Target: Antitoxin Xre/MbcA/ParS-like toxin-binding domain-containing protein, from Vibrio

Target sequence: MPHDIDETVIVAKAIVKMFTHWGLQDSTQLKILGMSDSDDVVLRDMRDGSTGLPNEGEIRSRARHLLTIHKYLRLLYPQNKELLYGWVKMHNKHLGGLTPLDVMMTGDFQRVITLLNKQVQH

Starting nanobody binder, numbered sequentially along its chain: EVQLVESGGGLVQPGGSLTLSCAASGFTGSILYMAWYRQAPGKKRELVAGIFFDGTTIYMDSVKGRFTISRDNAKNSVYLQMNSLRAEDTAVYYCAARDLSPNFKLYWGQGTLVTVSS

A model of the two together, with the target as the first chain:
């Protein structure tokens, strides 16, 4: 396979577009992806399509979790953009009063995914 | 097993049109996106267009307005309508798909040659 292609450019653009819809500051975007605070240049390059995701297993795992969360939100709120894009900032009693964003900032994406999965099943 | 089968490549004159097709089979999980990439001789393989599970599309700037990606959910297929073709569009075009499995795997077709020449 060619080694000079970045196969995650499309994923990176999708994720940073999603972060824009969620209204996240750049420092929060970096932290959620597991990137260094000093990597704002990389984040900017991802946004304009110049680069894909860093080739780090943890960063790519976080990306997959984020896209899974987006998939569930699209299933729950296909016609309601306020809930689709705002849900991550809403306090949630099933998360002990934390926001889903708070939980994701600790790295516990699975807790958020499990909650969304239950809501999709209901 | 996962398979991506491209079709629709060929020889076409500048200004002409072609439709590329890609049929996906063998996926057990959700397909996150399907995309078309291309590789011209001596150049890097590059993203041409992609379409996500939610219908969001992405295009490279040089094809925007000339190429259209679409999907047919019933056939599990993706299409690339290429209009106003130029010599610089000559390349091998590859279908690609990424799933949402824990491996986050990217699958590739074998490619189909598009030649734009007088």
């Amino acid at each position: 396979m060619p080694h000079d292609i970045d196969e995650t450019v499309i994923v990176a653009k999708a994720i940073v577009k999603m972060f824009t819809h969620w209204g996240l500051q750049d420092s929060t975007q970096l932290k959620i992806l597991g990137m260094s605070d000093s990597d704002d240049v990389v984040l900017r390059d991802m946004r304009d399509g110049s680069t894909g995701l860093p080739n780090e297993g943890e960063i790519r795992s976080r990306a997959r979790h984020l896209l899974t969360i987006h998939k569930y939100l699209r299933l729950l709120y296909p016609q309601n953009k306020e809930l689709l894009y705002g849900w991550v900032k809403m306090h949630n009693k099933h998360l002990g009063g934390l926001t889903p964003l708070d939980v994701m900032m600790t790295g516990d994406f699975q807790r958020v995914i499990t909650l969304l999965n239950k809501q999709v099943q209901h | 097993e996962v398979q991506l089968v491209e079709s629709g490549g060929g020889l076409v004159q500048p200004g002409g049109s072609l439709t590329l097709s890609c049929a996906a089979s063998g996926f057990t999980g959700s397909i996150l996106y399907m995309a078309w990439y291309r590789q011209a001789p001596g150049k890097k393989r590059e993203l041409v267009a992609g379409i996500f599970f939610d219908g969001t599309t992405i295009y490279m700037d040089s094809v925007k307005g000339r190429f259209t990606i679409s999907r047919d959910n019933a056939k599990n297929s993706v299409y690339l309508q290429m209009n106003s073709l130029r010599a610089e569009d000559t390349a091998v075009y590859y279908c690609a798909a990424r799933d949402l499995s824990p491996n986050f795997k990217l699958y590739w077709g074998q490619g189909t040659l598009v030649t734009v020449s007088s």

All structures and outcomes here are computed rather than measured, with the effect of each change inferred from a prediction of the complex.

## Round 1: Positions 29 and 32

Q: What do Gly29Ser and Leu32Ile do in the binder's CDR1 loop?

A: The pair is strongly disfavored by the calculation, so the starting design remains the current lead. Binder Leu32 rests against Leu67 on a target helix, while Gly29 has no consistent partner. Isoleucine branches closer to the backbone than leucine and might fit less well, but the variant cannot be placed reliably enough to tell.

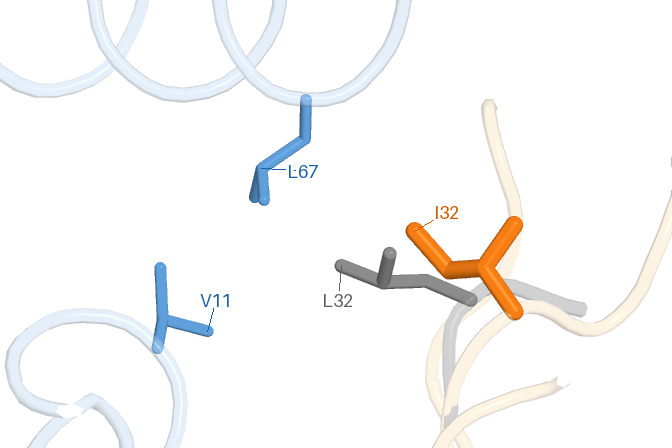
Leu32Ile on the earlier pose near target Val11 and Leu67, with the old side chain gray, the new one orange and target residues blue. Here and below, any dashes link polar atoms that lie close in one sampled model; the text counts only contacts that most of the models share.

## Round 2: Positions 32 and 52

Q: What if Leu32Ile is paired with Phe52Tyr in the binder's CDR2?

A: This variant is predicted to bind much more weakly and is set aside. In the current lead, Phe52 lies against target Ile10 and Ala14. Tyrosine would bring a polar hydroxyl toward that nonpolar patch, but with no dependable model of the new complex, neither change can be singled out.

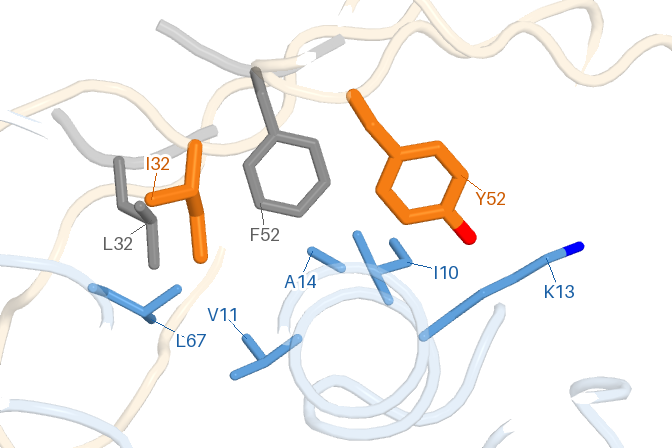
Phe52Tyr and Leu32Ile with target Ile10, Ala14 and Leu67.

## Round 3: Positions 29 and 52

Q: How does the binder fare with Gly29Ser and Phe52Tyr?

A: It is expected to be a far weaker binder, and the current lead stands. Its position on the target is again uncertain. Keeping Leu32, the partner of target Leu67, is not enough to make these two changes acceptable together.

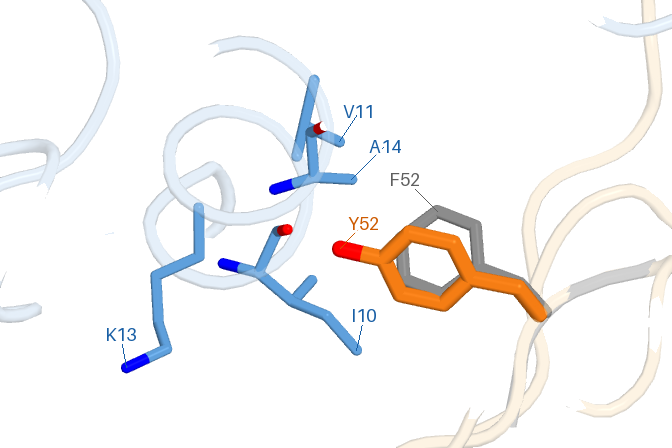
Phe52Tyr laid onto the earlier pose beside target Ile10, Lys13 and Ala14.

## Round 4: Positions 98 and 104

Q: What follows from Arg98Pro and Phe104Gly in the binder's CDR3?

A: The calculation strongly disfavors them, and neither is kept. Arg98 hydrogen-bonds to the backbone of target Glu7, and Phe104 sits among target Val11, Arg64 and Leu67. Proline cannot donate that bond and glycine removes the whole ring. Either loss could matter, though no trustworthy pose emerges to check.

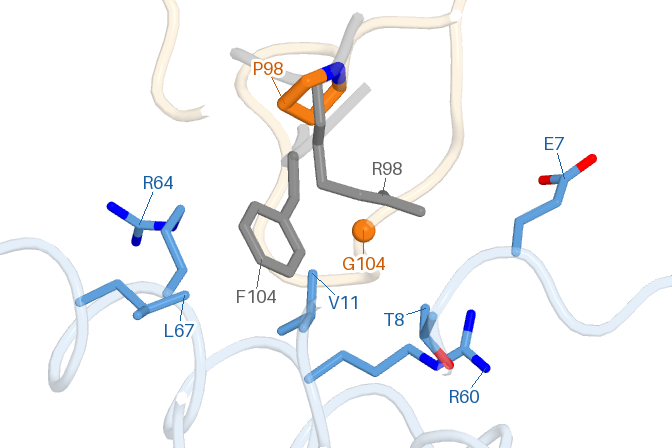
Phe104Gly and Arg98Pro on the earlier pose, with target Glu7, Val11, Arg64 and Leu67.

## Round 5: Position 100

Q: What does Leu100Ile do alone in the binder's CDR3?

A: Predicted binding is much weaker, so the current lead is unchanged. Leu100 only grazes target Arg64, Leu67, Thr68 and Lys71, and the variant has no reliable placement. Such light contacts do not explain so large a drop.

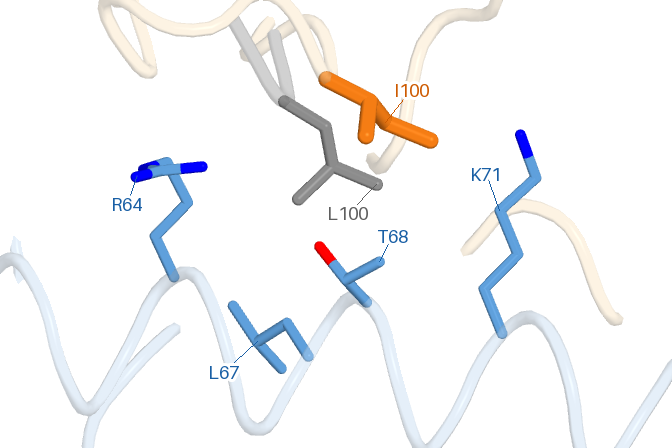
Leu100Ile beside target Arg64, Leu67, Thr68 and Lys71.

## Round 6: Positions 52, 58 and 100

Q: What happens when the binder combines Phe52Tyr and Ile58Glu in CDR2 with Leu100Ile?

A: It is predicted to bind far more tightly and becomes the current lead, carrying all three changes forward. Where Ile58 leaned on target Ile10 and Lys13, Glu58 forms a salt bridge with that lysine. The binder shifts: Tyr52 leaves target Ile10 to lie along Lys13, Ala14 and Lys17, and Ile100 settles against target Leu67 and Lys71. Binder Phe53 gives up target Lys71 and gains Ala14, Lys17 and Met18.

Phe52Tyr and Leu100Ile both appeared in disfavored variants, so context matters. The new charge pair may steady a pose that suits them, but Ile58Glu is not tested alone.

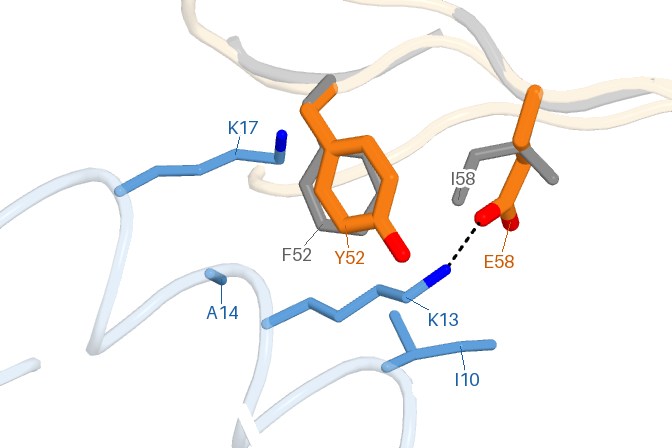
Phe52Tyr and Ile58Glu with target Ile10, Lys13, Ala14 and Lys17, the old binder laid onto the new pose.

## Round 7: Position 54

Q: How does Asp54Trp in the binder's CDR2 compare?

A: A much weaker binder is expected, and Asp54 stays. In the current lead it hydrogen-bonds to target His21, whereas tryptophan meets target Ala14, His70 and Arg74. Binder Tyr52 gains a bond to the backbone of target Ile10 but loses Lys13 and Lys17. The bulky ring probably costs a useful polar contact and unsettles its neighbors.

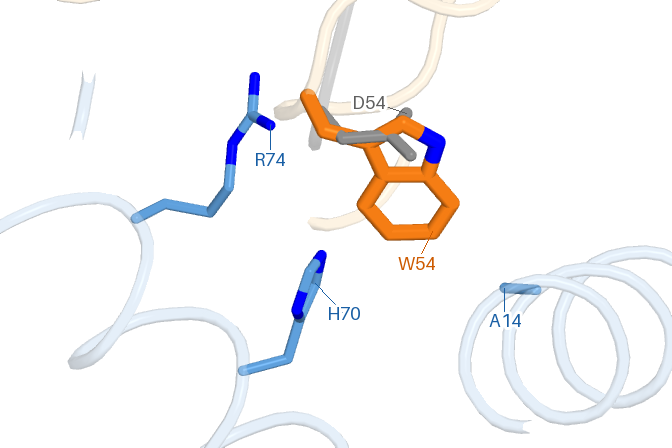
Asp54Trp with target Ala14, His70 and Arg74, the old binder overlaid on the new pose.

## Round 8: Positions 52 and 53

Q: What comes of Tyr52Asp and Phe53Gln in the same binder loop?

A: They are heavily disfavored by the calculation and are dropped. Together, the original rings cover target Lys13, Ala14, Lys17, Met18, His21 and His70. Smaller polar side chains probably cannot replace that broad surface, although the variant's own contacts are too uncertain to read.

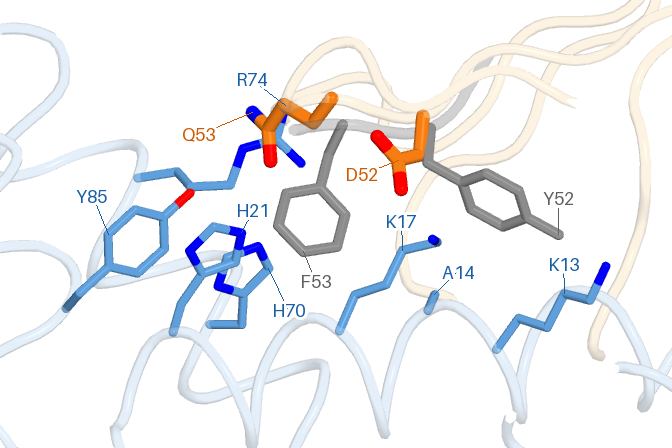
Phe53Gln and Tyr52Asp on the earlier pose, near target Lys13, Ala14, Lys17, His21 and His70.

## Round 9: Positions 33 and 103

Q: What do Tyr33Phe in CDR1 and Asn103Asp in CDR3 do to the binder?

A: The calculation favors the pair, and both enter the current lead. Phe33 keeps the tyrosine's contact with target Ile10. Asn103 brushed target Glu7, while Asp103 has no lasting contact. Losing the hydroxyl may suit a nonpolar neighbor, but the contacts neither explain the gain nor show which change supplies it.

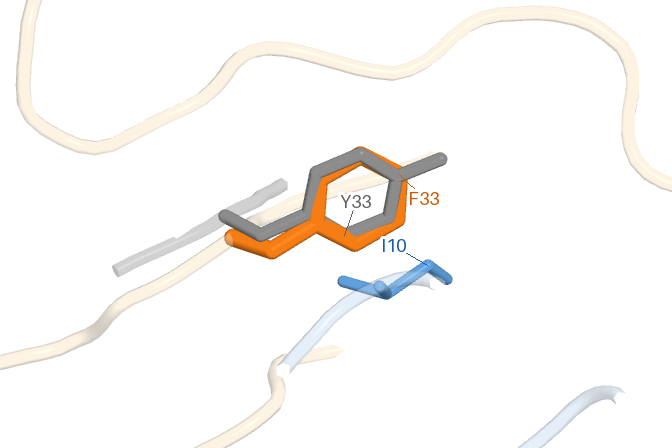
Tyr33Phe beside target Ile10.

## Round 10: Position 98

Q: What is the effect of Arg98Ile in the binder's CDR3?

A: The variant is expected to be a stronger binder and takes over as the current lead. Arg98 lay against target Glu7, Ile10 and Val11, and isoleucine keeps only Ile10. A compact hydrophobic residue plausibly suits this spot better than a long charged one.

Nearby contacts adjust too. Binder Ser30 moves from target Lys71 to Arg74, Leu32 reaches target Ala14, and Ile100 reaches target His70, while the backbone of binder Ile31 loses its bond to target Arg74.

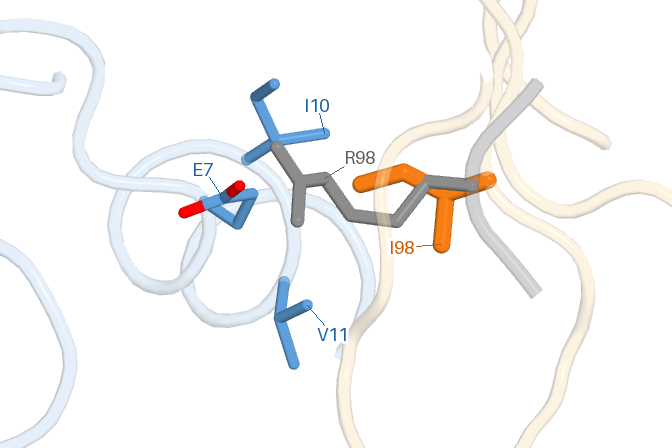
Arg98Ile with target Glu7, Ile10 and Val11.

## Round 11: Position 30

Q: How does the binder respond to Ser30Asp in CDR1?

A: Predicted binding is about the same, so Ser30 is retained. Its hydrogen bond to target Arg74 becomes a salt bridge, while binder Ile100 and Pro102 lose their packing against target His70 and Arg64, respectively. Those losses, or the cost of drawing charges out of water, may cancel the added attraction.

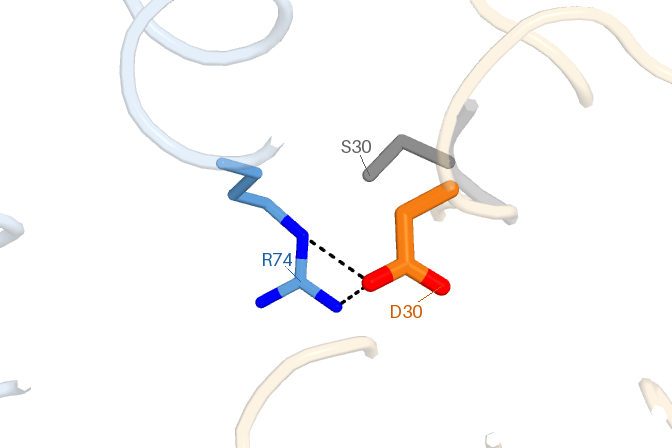
Ser30Asp beside target Arg74.

## Round 12: Positions 30, 52 and 100

Q: What about Ser30Tyr, Tyr52Gln and Ile100Lys, one in each binder CDR?

A: The set is predicted to bind far more weakly and is discarded. The pose moves, and Tyr30 meets target Lys71 in place of the serine's bond to Arg74. Gln52 and Lys100 only skim the surface, giving up the close fit against target Lys13, Ala14, Lys17, His70 and Lys71. Lysine may also be unwelcome near target Arg64 and Lys71, though the changes cannot be separated.

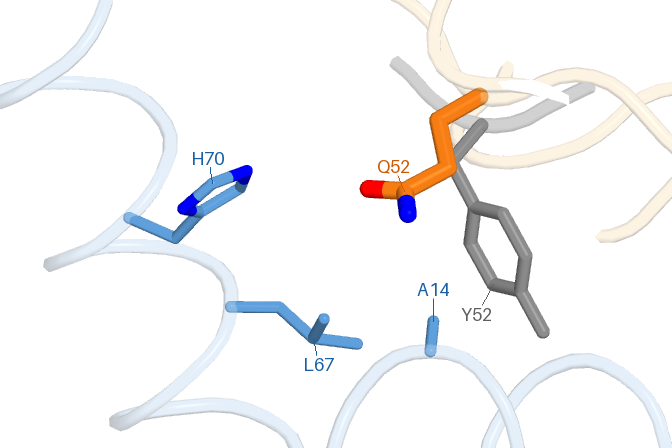
Tyr52Gln with target Ala14, Leu67 and His70, the old binder laid onto the new pose.

## Round 13: Position 105

Q: What does Lys105Arg do in the binder's CDR3?

A: The calculation is essentially indifferent, and the current lead keeps Lys105. Neither side chain holds a contact with the target, although binder Ile98 picks up target Val11. The result is consistent with a swap that preserves charge outside the contact surface.

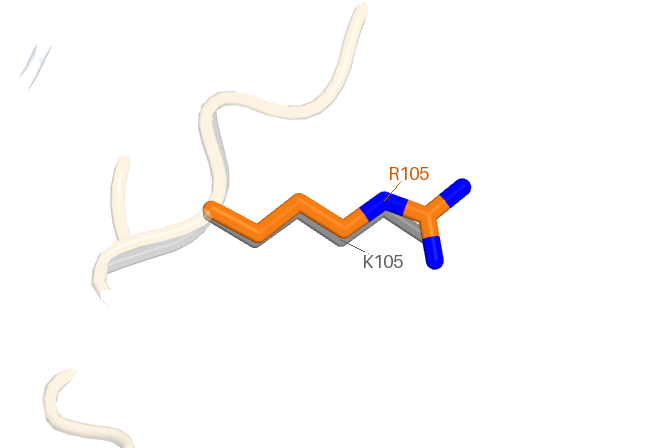
Lys105Arg, with no target residue close enough to draw.

## Round 14: Positions 32, 52 and 102

Q: How do the binder changes Leu32Trp, Tyr52Val and Pro102Asn fare together?

A: They are strongly disfavored by the calculation, and none carries forward. In a shifted pose, Trp32 adds target Val11 to the leucine's partners, Ala14 and Leu67. However, Val52 falls out of contact, Asn102 in CDR3 loses the proline's packing and backbone bond to target Arg64, and Ser30 lets go of target Arg74. Extra bulk at one site apparently cannot offset losses across the loops.

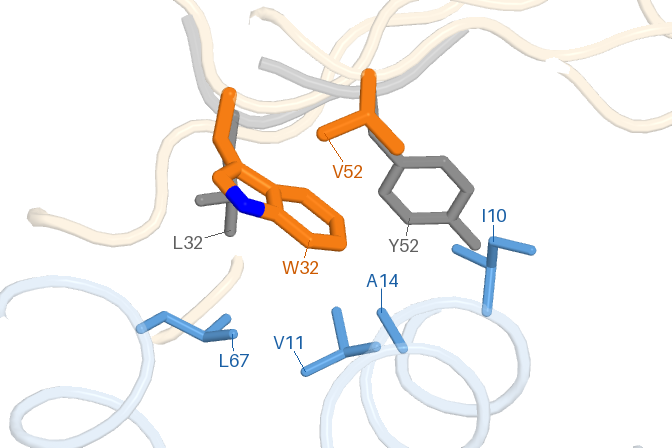
Leu32Trp and Tyr52Val with target Ile10, Val11, Ala14 and Leu67, the old binder overlaid on the new pose.

## Round 15: Positions 58, 98 and 100

Q: What happens with Glu58Gly, Ile98Val and Ile100Arg in the binder?

A: Much weaker binding is predicted, leaving the current lead in place. Glycine cannot form the salt bridge to target Lys13, valine offers less surface to target Ile10, and arginine would bring positive charge near target Lys71. All are possible causes, since the variant finds no convincing position on the target.

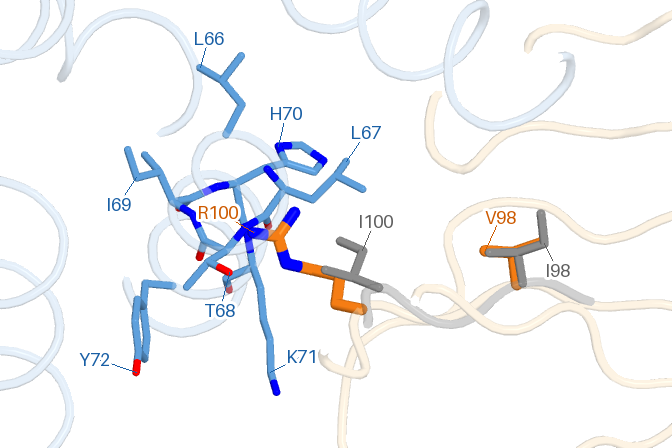
Ile100Arg and Ile98Val on the earlier pose, with target Leu67, His70 and Lys71.

## Round 16: Positions 29 and 105

Q: What if the binder takes Gly29Ser along with Lys105Arg?

A: It is expected to bind about as well as the current lead, which stays. Unlike glycine, Ser29 touches target Leu75, while Arg105 remains unengaged. Target Arg74 trades its hydrogen bond with binder Ser30 for one with the Ile31 backbone, and some CDR3 packing is lost. Gains and losses seem to balance, so Ser29 appears tolerable in this background.

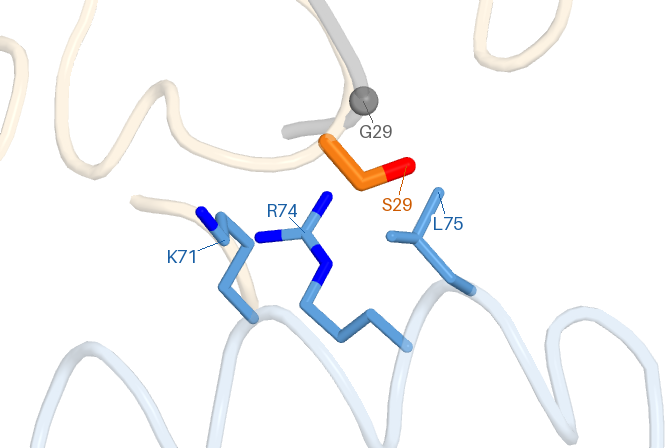
Gly29Ser with target Lys71, Arg74 and Leu75.

## Round 17: Positions 33, 52 and 98

Q: Where do Phe33Val, Tyr52Glu and Ile98Val leave the binder?

A: It is predicted to bind much more weakly, and the changes are not adopted. Both valines still reach target Ile10, and Glu52 replaces the tyrosine's broad contact with a salt bridge to target Lys17. Among other rearrangements, binder Phe53 leaves target Ala14 and Ser30 loses target Arg74. The charge pair probably cannot repay the surface lost by shrinking all three side chains.

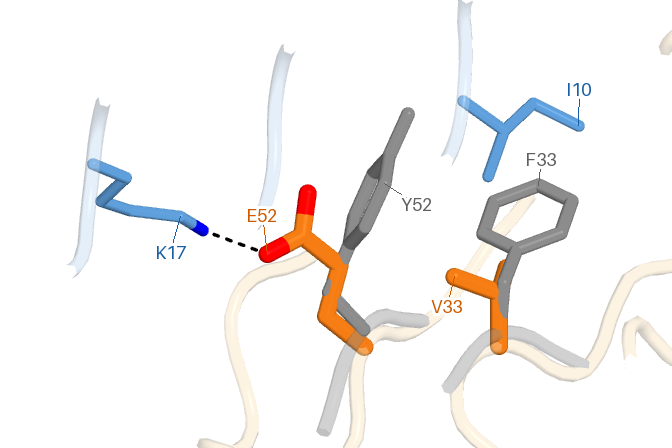
Tyr52Glu and Phe33Val with target Ile10 and Lys17, the old binder laid onto the new pose.

## What the predictions favor

The best design overall comes from round 10 and is predicted to bind far more tightly than the start. It carries Tyr33Phe, Phe52Tyr, Ile58Glu, Arg98Ile, Leu100Ile and Asn103Asp.

Final sequence: EVQLVESGGGLVQPGGSLTLSCAASGFTGSILFMAWYRQAPGKKRELVAGIYFDGTTEYMDSVKGRFTISRDNAKNSVYLQMNSLRAEDTAVYYCAAIDISPDFKLYWGQGTLVTVSS

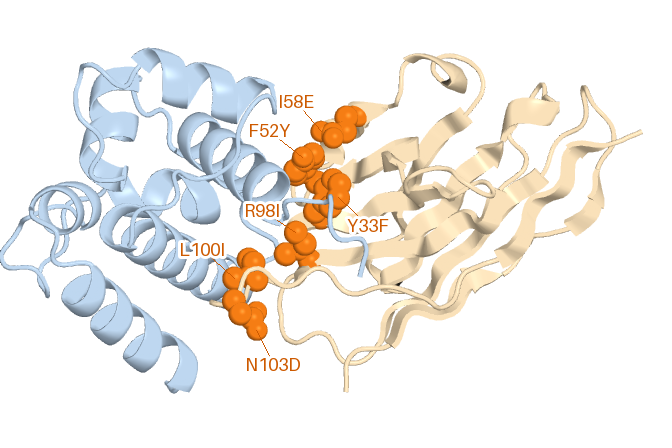
The whole final complex, with the target pale blue, the binder pale orange and side chains that differ from the start as orange spheres.

The predictions favor a hydrophobic center laid across the target's helices. Binder Phe33 and Ile98 meet target Ile10, Leu32 and Phe104 meet target Leu67, and Ile100 lies against target His70 and Lys71. Aromatic rings at binder positions 52 and 53 cover the region around target Ala14 and Lys17. Of the adopted changes, only Arg98Ile is shown to help by itself.

Around that center, the favored design supplies polar partners: Glu58 for target Lys13, Asp54 for target His21, Thr56 for target Lys17, Ser30 for target Arg74, and the Pro102 backbone for target Arg64. Modest changes at binder positions 29, 30 and 105 appear tolerated in this design.

The predictions disfavor variants that remove the rings at binder positions 52, 53 or 104 or put a positive charge at 100, although these changes always came with others. Tryptophan at 54 is disfavored on its own. Above all, they favor keeping broad packing intact, since a new salt bridge does not guarantee a gain, and a change disfavored alone can belong to a favored combination.